# Mutating a nanobody against a RES domain-containing protein

The target is a RES domain-containing protein from Gammaproteobacteria: MTSFRLVDEDYLESAFSGDGARLYGGRWNTPGVAVIYTAQSLSLAQLELLVHLEADDVLRRHWRYFAVEVDSRAILVCESWADLPPDYAAWPAPASTRALGERWIAESVSVGLSVPSAVTPGEHNILLNPAHPGYAAAVVVGAPRPLRLDRRLVKG

The starting nanobody, numbered sequentially rather than by an antibody scheme, is: QVQLVESGGGLVQAGGSLRLSCAASGSIFSDYAMGWYRQAPGKQRDFLAVILTDGSTYYADSVKGRFTISRDNAKNTAYLQMNSLKVEDTAVYYCAAARPGSGDSAYWGQGTQVTVSS

Computed backbone of the complex, before any changes:
């Protein structure tokens, strides 16, 4: 399947290291754990970006996106593996989703985990574990392409 | 854009202490989580510690109890206090900064060498 990852062009070389999530944590990982966040569509990737950044930052930066080809057999659907925490969409991100992602990494369950988006009901993000032994065989990263965010998406 | 400059590295005997500093310029420092990593020759870059915007800290097990991360938002500076240093701590130490909601993109410093002699 194809998923999408949107990055600032200044960080293209580290786009698939998971270092940002390792440094700060994310909804589905604690700090210290490398996870790569991708979205099921480029439009979802843009929405995930827009809910977390100030308008001036979004418009000032030069964005790139990657199409990421992931072997569908290497992607586990979160709800088929574990009970989804009822507060998974809460703001700020809850400890329950971080704990679930930590277990997924610690047990090396799969290369990819399809998780529900907290931003768009019925849509999913694809988490990738770069430390999983099957990662290199299951994941093919396309060339980065420019993305010019439409300024009408950012009003402020 | 954030620019990071590490300092405080050097040669130290085992059992000794060093304090690393990471001076940030450009963007507003208080909006960033700050972290420290290290890389020994021939090895991958290892996570050591992070301090979040709310002051919460997280440490790798290998340094917990020996290393302390802190920040001074007034000086736009993060620190790593390293105590009880071991020869295995020899590496280039990197400061990193990540802003909430930027995904997993981070800004990196150039690194500072720490060498621990027996």
């Amino acid at each position: 399947m194809t998923s999408f990852r949107l990055v600032d062009e200044d960080y293209l070389e580290s786009a698939f290291s998971g270092d940002g999530a390792r440094l700060y944590g994310g909804r589905w990982n604690t700090p210290g754990v490398a996870v790569i966040y991708t979205a099921q569509s480029l439009s979802l990737a843009q929405l995930e970006l827009l809910v977390h950044l100030e308008a001036d930052d979004v418009l000032r930066r030069h964005w790139r996106y990657f199409a990421v080809e992931v072997d569908s057999r290497a992607i586990l659907v979160c709800e088929s593996w574990a009970d989804l925490p009822p507060d998974y969409a809460a703001w700020p991100a809850p400890a329950s989703t971080r704990a679930l992602g930590e277990r997924w990494i610690a047990e090396s369950v799969s290369v990819g985990l399809s998780v529900p988006s907290a931003v768009t009901p019925g849509e999913h993000n694809i988490l990738l574990n770069p430390a999983h032994p099957g990662y290199a065989a299951a994941v093919v990263v396309g060339a980065p392409r420019p993305l010019r965010l439409d300024r009408r998406l950012v009003k402020g | 854009q954030v620019q990071l400059v590490e300092s405080g590295g050097g040669l130290v005997q085992a059992g000794g202490s060093l304090r690393l500093s990471c001076a940030a310029s450009g963007s507003i420092f208080s909006d960033y989580a700050m972290g420290w990593y290290r890389q020994a020759p021939g090895k991958q870059r290892d996570f050591l510690a992070v301090i979040l915007t709310d002051g919460s800290t997280y440490y790798a097990d290998s340094v917990k109890g020996r290393f302390t991360i802190s920040r001074d938002n007034a000086k736009n500076t993060a620190y790593l206090q390293m105590n009880s240093l071991k020869v295995e701590d020899t590496a280039v130490y990197y400061c990193a900064a990540a802003r909430p909601g930027s995904g997993d993109s981070a800004y990196w410093g150039q690194g500072t060498q720490v060498t621990v002699s027996s």

All structures and binding changes described here are computational predictions, not experimental observations.

## M34R

M34R, in the binder's CDR1, is predicted to be tolerated, with no clear change in affinity. The methionine only grazes target L23, and the arginine makes no lasting contact with the target. A side chain so little involved probably has little influence on binding. The starting design remains the current lead.

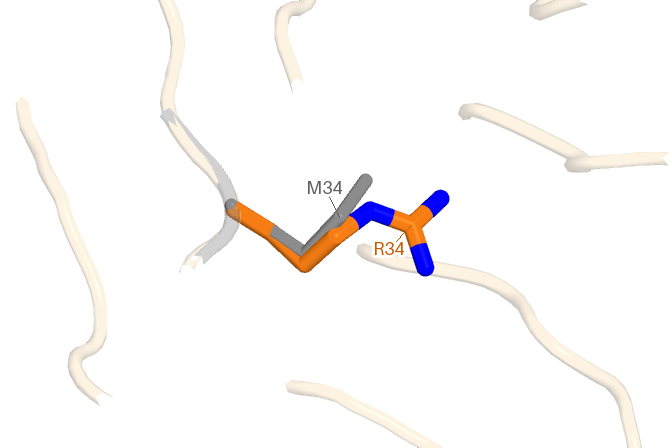
M34R is shown with the old binder laid onto the new pose, the old side chain gray and the new one orange; target residues, blue in other close-ups, are too distant to be drawn. Here and below, any dashes link polar atoms that lie close in one sampled model; the description keeps to bonds found in a majority of the models.

## P100R

P100R, in CDR3, gives a large predicted gain and becomes the current lead. Both proline and arginine lie against target Y24, so the contact changes are elsewhere: binder A98 reaches target G20 and binder A106 reaches target D19, while binder V50 leaves target P31. Proline restricts the backbone, and replacing it may let the loop settle more closely while the long arginine side chain still covers the aromatic ring.

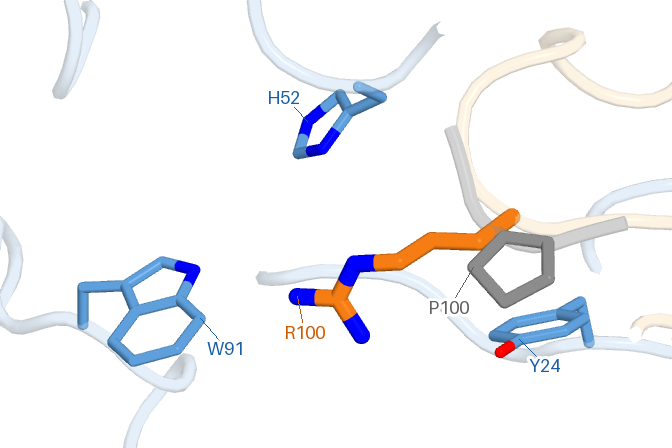
P100R is shown with target Y24, H52 and W91.

## V50P

The calculation disfavors V50P, in CDR2, and the mutation is dropped. Proline keeps the valine's contact with target L23, but the binder's framework residue Y37 loses its own contact with that leucine. Proline lacks a backbone NH and often distorts strands, so it may disturb the surface that holds target L23.

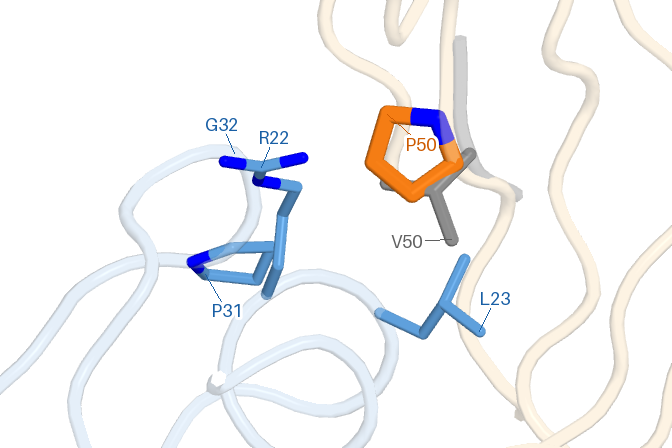
V50P is shown with target R22, L23, P31 and G32.

## L52F and G103D

Combining L52F in CDR2 with G103D in CDR3 is predicted to be severely damaging. In the current lead, binder L52 rests against target Y24 and P31, while G103 has no stable partner. The variant cannot be placed reliably on the target, so there are no new contacts to explain the loss. Added bulk, added charge or both could be responsible, and neither mutation is kept.

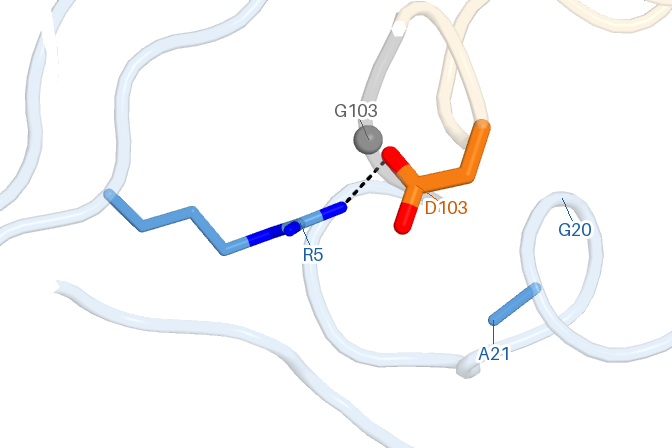
G103D is shown with target R5, G20 and A21.

## G35E

G35E, in CDR1, brings a large predicted loss and is discarded. The glycine sits just within reach of target L23, and with glutamate there the binding arrangement becomes uncertain. A plausible reading is that glycine leaves room for the leucine, whereas glutamate crowds it and puts a charge in nonpolar surroundings.

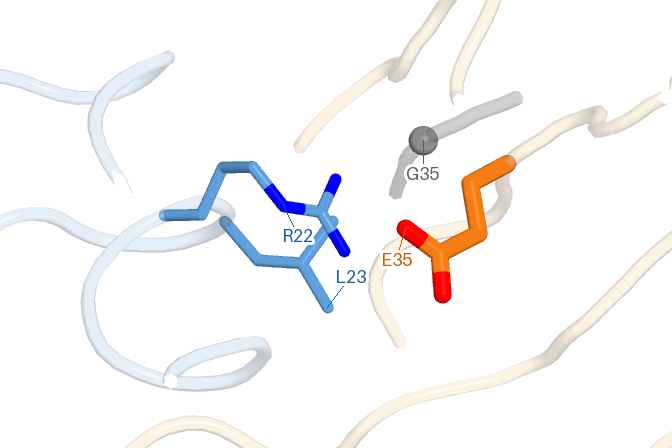
G35E is shown with target R22 and L23.

## A106V

Predicted affinity is higher with A106V, in CDR3, and this variant becomes the current lead. Alanine touches target D19; valine keeps that contact and also reaches target L23, although binder A98 loses target G20. The small branched side chain probably helps by adding hydrophobic surface beside a leucine that the binder already contacts.

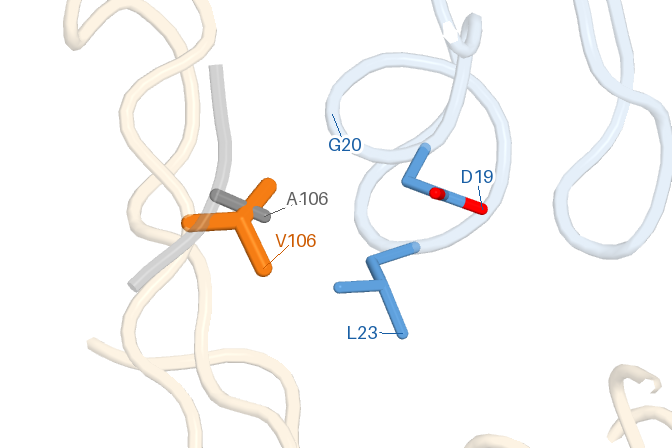
A106V is shown with target D19, G20 and L23.

## L52Q and V106A

L52Q together with the reversion V106A leaves predicted affinity about the same. Binder Q52 keeps target P31 but exchanges the leucine's contact with target Y24 for a hydrogen bond to the backbone of target L23. Binder A106 retains target D19 and loses L23. Elsewhere, binder Q1 gains a hydrogen bond to target D10, and binder D104 stops packing against target R5.

Since valine is favored over alanine at 106 when changed alone, glutamine may be compensating, but it is not tested separately. The current lead keeps L52 and V106.

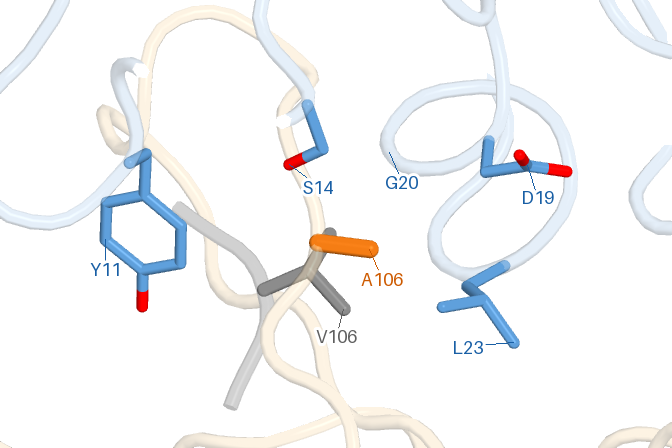
V106A is shown with target Y11, S14, D19, G20 and L23.

## V106Y

V106Y is strongly disfavored by the calculation, so valine stays. Tyrosine retains target D19 and L23, adds packing with S14 and G20, and hydrogen bonds to S14 and S17, while its backbone bonds to target Y11. Nearby, binder G103 gains a backbone hydrogen bond with target G20, and binder D104 shifts its packing from target R5 to V7.

These richer contacts do not explain the loss. Fitting the large ring may strain the loop or bury polar groups at a cost that the new bonds do not repay.

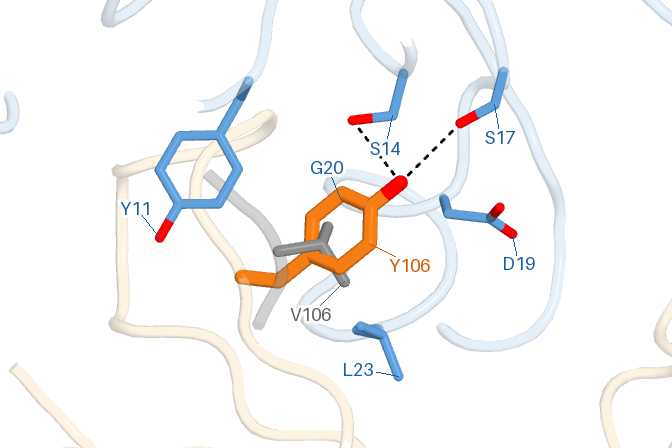
V106Y is shown with target Y11, S14, S17, D19, G20 and L23.

## G103N

G103N, in CDR3, is predicted to be neutral, and the current lead is unchanged. Glycine only brushes target L6, V7 and L49. Asparagine makes a backbone-to-backbone hydrogen bond with target G20, while binder D104 loses its packing against target R5. The two changes may roughly cancel.

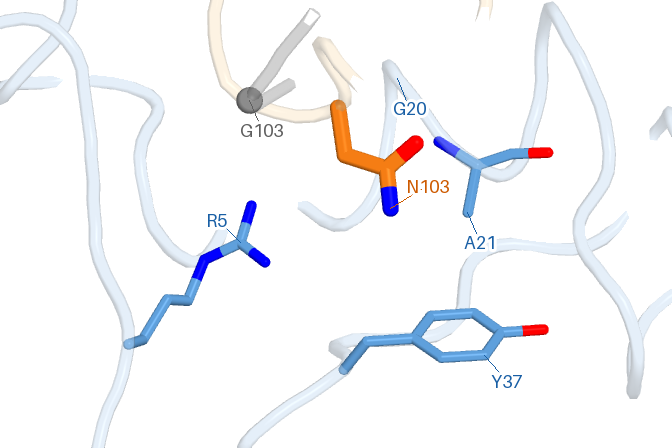
G103N is shown with target R5, G20, A21 and Y37, with the old binder laid onto the new pose.

## G103S and S105Y

A large predicted loss follows the CDR3 pair G103S and S105Y, and neither is carried forward. Binder S103 replaces the glycine's faint contacts with a backbone hydrogen bond to target A21. At 105, serine touches target Y11 and hydrogen bonds to target R61; tyrosine preserves both interactions and adds packing with target D8 and R61. Binder R99 also gains a salt bridge to target E54, and binder Y107 a hydrogen bond to target R61. The contacts offer no clear reason for the loss, which cannot be assigned to either mutation alone.

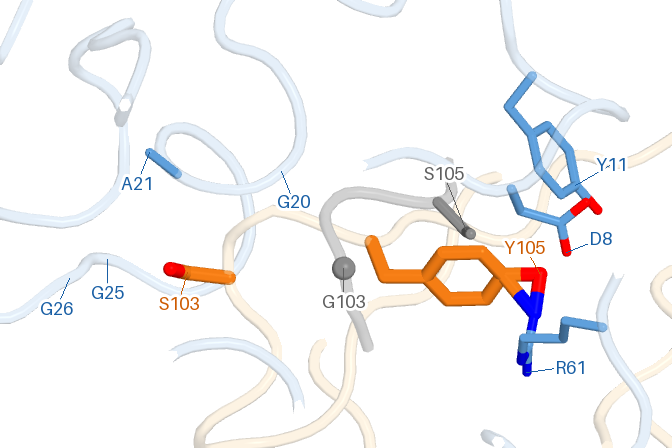
S105Y and G103S are shown with target D8, Y11, G20, A21, G25, G26 and R61.

## V50Y

Predicted affinity is far lower with V50Y, in CDR2, and valine is retained. Valine sits against target L23, whereas the tyrosine variant yields no dependable model of the complex. The ring may simply be too large. Taken with V50P, this suggests that position 50 needs a compact side chain that also preserves the local backbone.

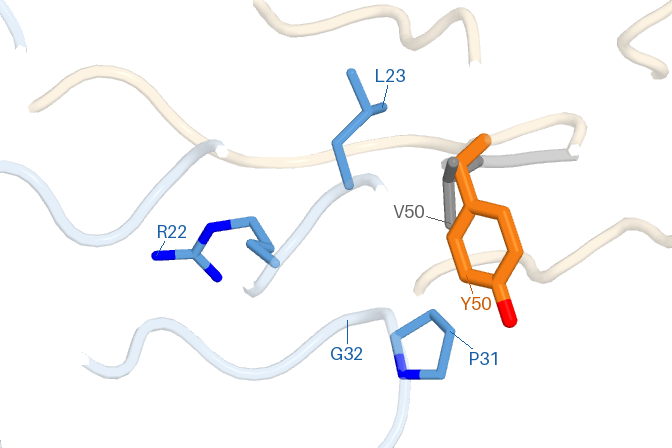
V50Y is shown with target R22, L23, P31 and G32.

## S102T and D104T

S102T and D104T, both in CDR3, are together predicted to be advantageous, and the variant becomes the current lead. The binder shifts on the target. Position 102 moves from glancing contacts with target L53 and R61 to packing against target Y37. Position 104 gives up its packing and salt bridge with target R5 and its hydrogen bond to target Y24; the threonine instead meets target L49 and forms a backbone hydrogen bond with target D8.

Binder Y58 also gains target T30, binder R99 gains target L53, and the backbone of binder G103 bonds to target R5, while binder S105 leaves target Y11. A salt bridge can thus be dispensable, perhaps because packing and backbone bonds replace it without the cost of stripping water from an aspartate. The credit belongs to the pair.

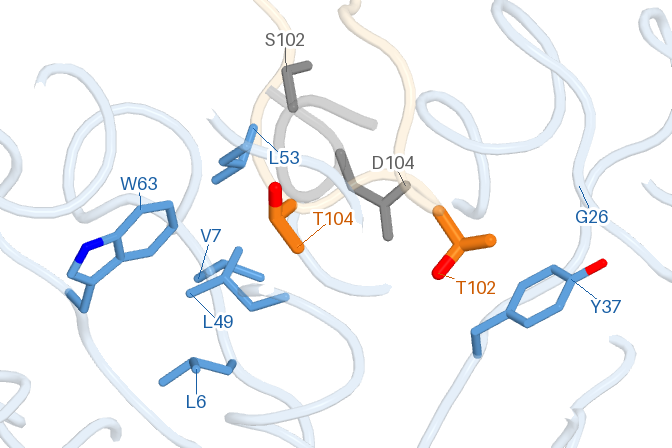
D104T and S102T are shown with target L6, V7, G26, Y37, L49, L53 and W63.

## V106N

V106N is predicted to be damaging and is not kept. Valine now lies against target Y11 and L23. Asparagine keeps Y11 and adds a hydrogen bond to it, but loses L23, and binder Y58 loses target T30. Alanine and asparagine both miss the leucine, while tyrosine reaches it with much more bulk, so this position seems to suit a nonpolar side chain of moderate size.

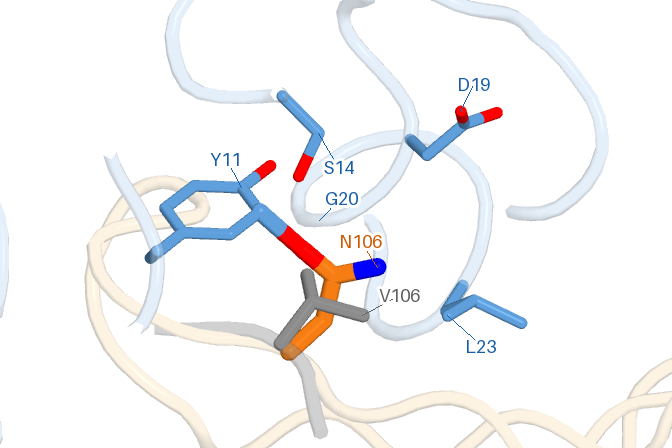
V106N is shown with target Y11, S14, D19, G20 and L23.

## S105P

The calculation favors S105P, in CDR3, making it the current lead. Serine contacts target D8 alone, whereas proline spans target D8, D10 and Y11. Its neighbors rearrange too: binder T102 trades target Y37 for a hydrogen bond to target R5, and binder G103 releases R5 and takes over the backbone bond to target D8 from binder T104, which gains target L53.

Proline may hold the loop in a shape that fits while supplying a ring for packing. The contrast with binder positions 50 and 100 suggests how much its value depends on the local backbone.

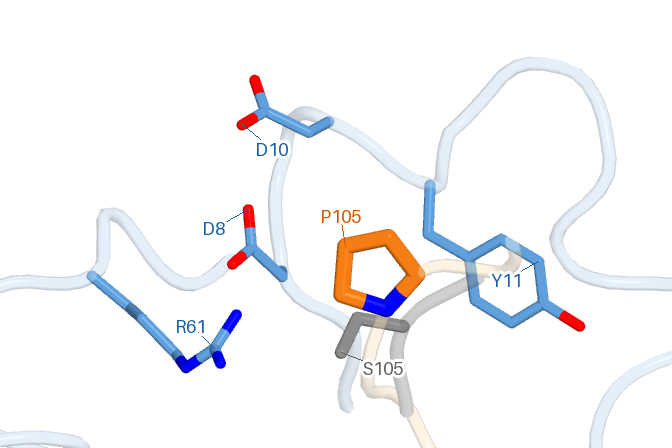
S105P is shown with target D8, D10, Y11 and R61.

## Y58N and R100P

Y58N in CDR2, combined with the reversion R100P, produces a large predicted loss, and both are rejected. In the current lead, binder Y58 covers target T30 and P31, and binder R100 lies against target Y24 and H52. No trustworthy placement emerges for the variant. The earlier P100R result makes the reversion a likely contributor, but the share due to Y58N is unknown.

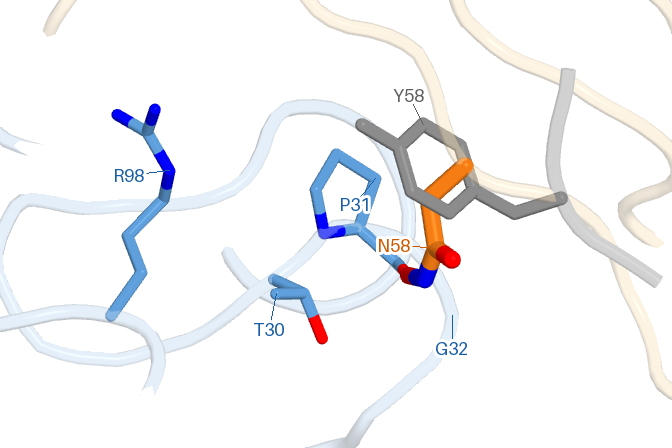
Y58N is shown with target T30, P31, G32 and R98.

## Y58M

Y58M lowers predicted affinity, so tyrosine remains. Methionine keeps the contact with target P31 but not the one with T30. Aromatic rings often stack well against proline, and the broad, rigid tyrosine probably covers this target loop better than a narrow, flexible chain does.

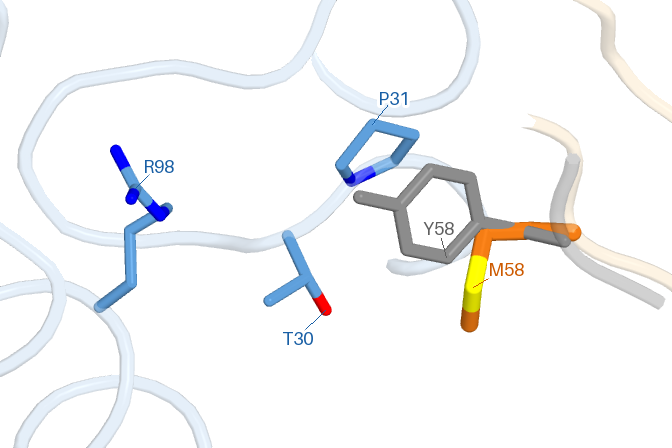
Y58M is shown with target T30, P31 and R98.

## L52Y

L52Y, in CDR2, is predicted to be strongly damaging and is set aside. Leucine touches target Y24 and P31; tyrosine keeps Y24 and hydrogen bonds to its backbone, but loses P31, which binder F47 and V50 now contact. Binder Y37 gains a hydrogen bond to the backbone of target L23 while losing its bond and packing with target D19, and binder R100 loses target H52.

The larger ring appears to displace contacts across the interface. This is consistent with the earlier loss involving L52F, although that variant also carries G103D.

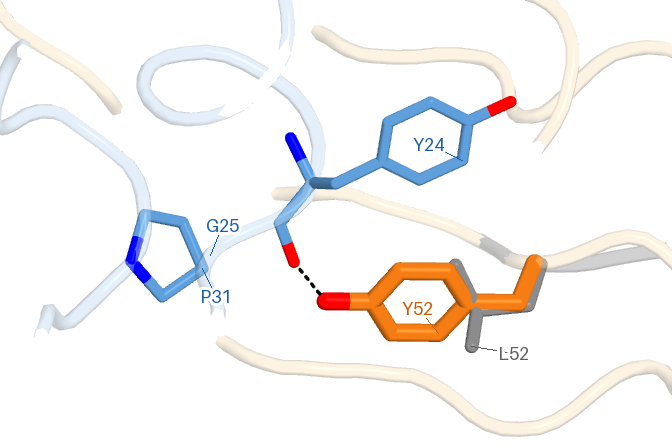
L52Y is shown with target Y24, G25 and P31, with the old binder laid onto the new pose.

## The final design

The best design overall carries P100R, S102T, D104T, S105P and A106V, all in CDR3. Its predicted affinity is far higher than that of the starting nanobody, and its interface is modelled with confidence.

Its sequence is: QVQLVESGGGLVQAGGSLRLSCAASGSIFSDYAMGWYRQAPGKQRDFLAVILTDGSTYYADSVKGRFTISRDNAKNTAYLQMNSLKVEDTAVYYCAAARRGTGTPVYWGQGTQVTVSS

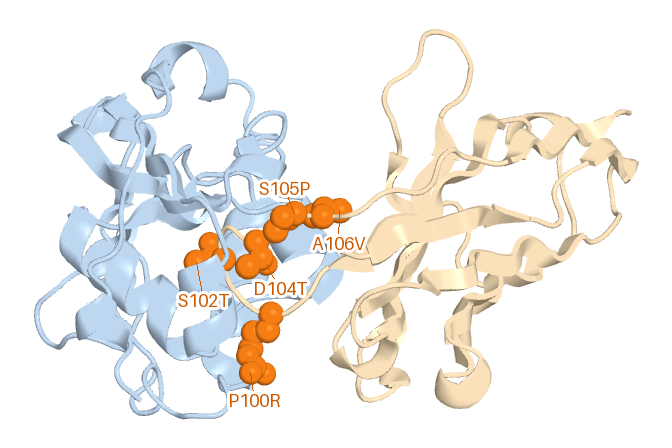
The whole final complex is shown with the target pale blue, the binder pale orange and the side chains that differ from the start as orange spheres.

## What this target wants from a binder

The predictions favor a close, largely nonpolar fit around target L23 and Y24. Binder Y37, V50, A96, A98 and V106 surround the leucine, while binder A33, L52 and R100 meet the tyrosine. Moderately sized aliphatic side chains suit positions 50, 52 and 106, although glutamine may also serve at 52, and arginine is much preferred to proline at 100. Aromatic residues border this center: binder Y58 covers target T30 and P31, binder F47 meets target R22 and G32, and binder Y37 and W108 meet target D19.

Within CDR3, the calculation favors threonines at 102 and 104 as a pair, and proline at 105. This loop hydrogen bonds to target R5 and, through binder G103, to the backbone of target D8, and it rests against target D10, Y11 and L53. Binder R99 supplies a salt bridge to target D57.

The predictions argue against tyrosine at binder positions 50, 52 and 106, proline at 50 and 100, glutamate at 35, asparagine at 106 and methionine at 58. Extra hydrogen bonds alone are a poor guide here, since several variants gain them and still lose predicted affinity.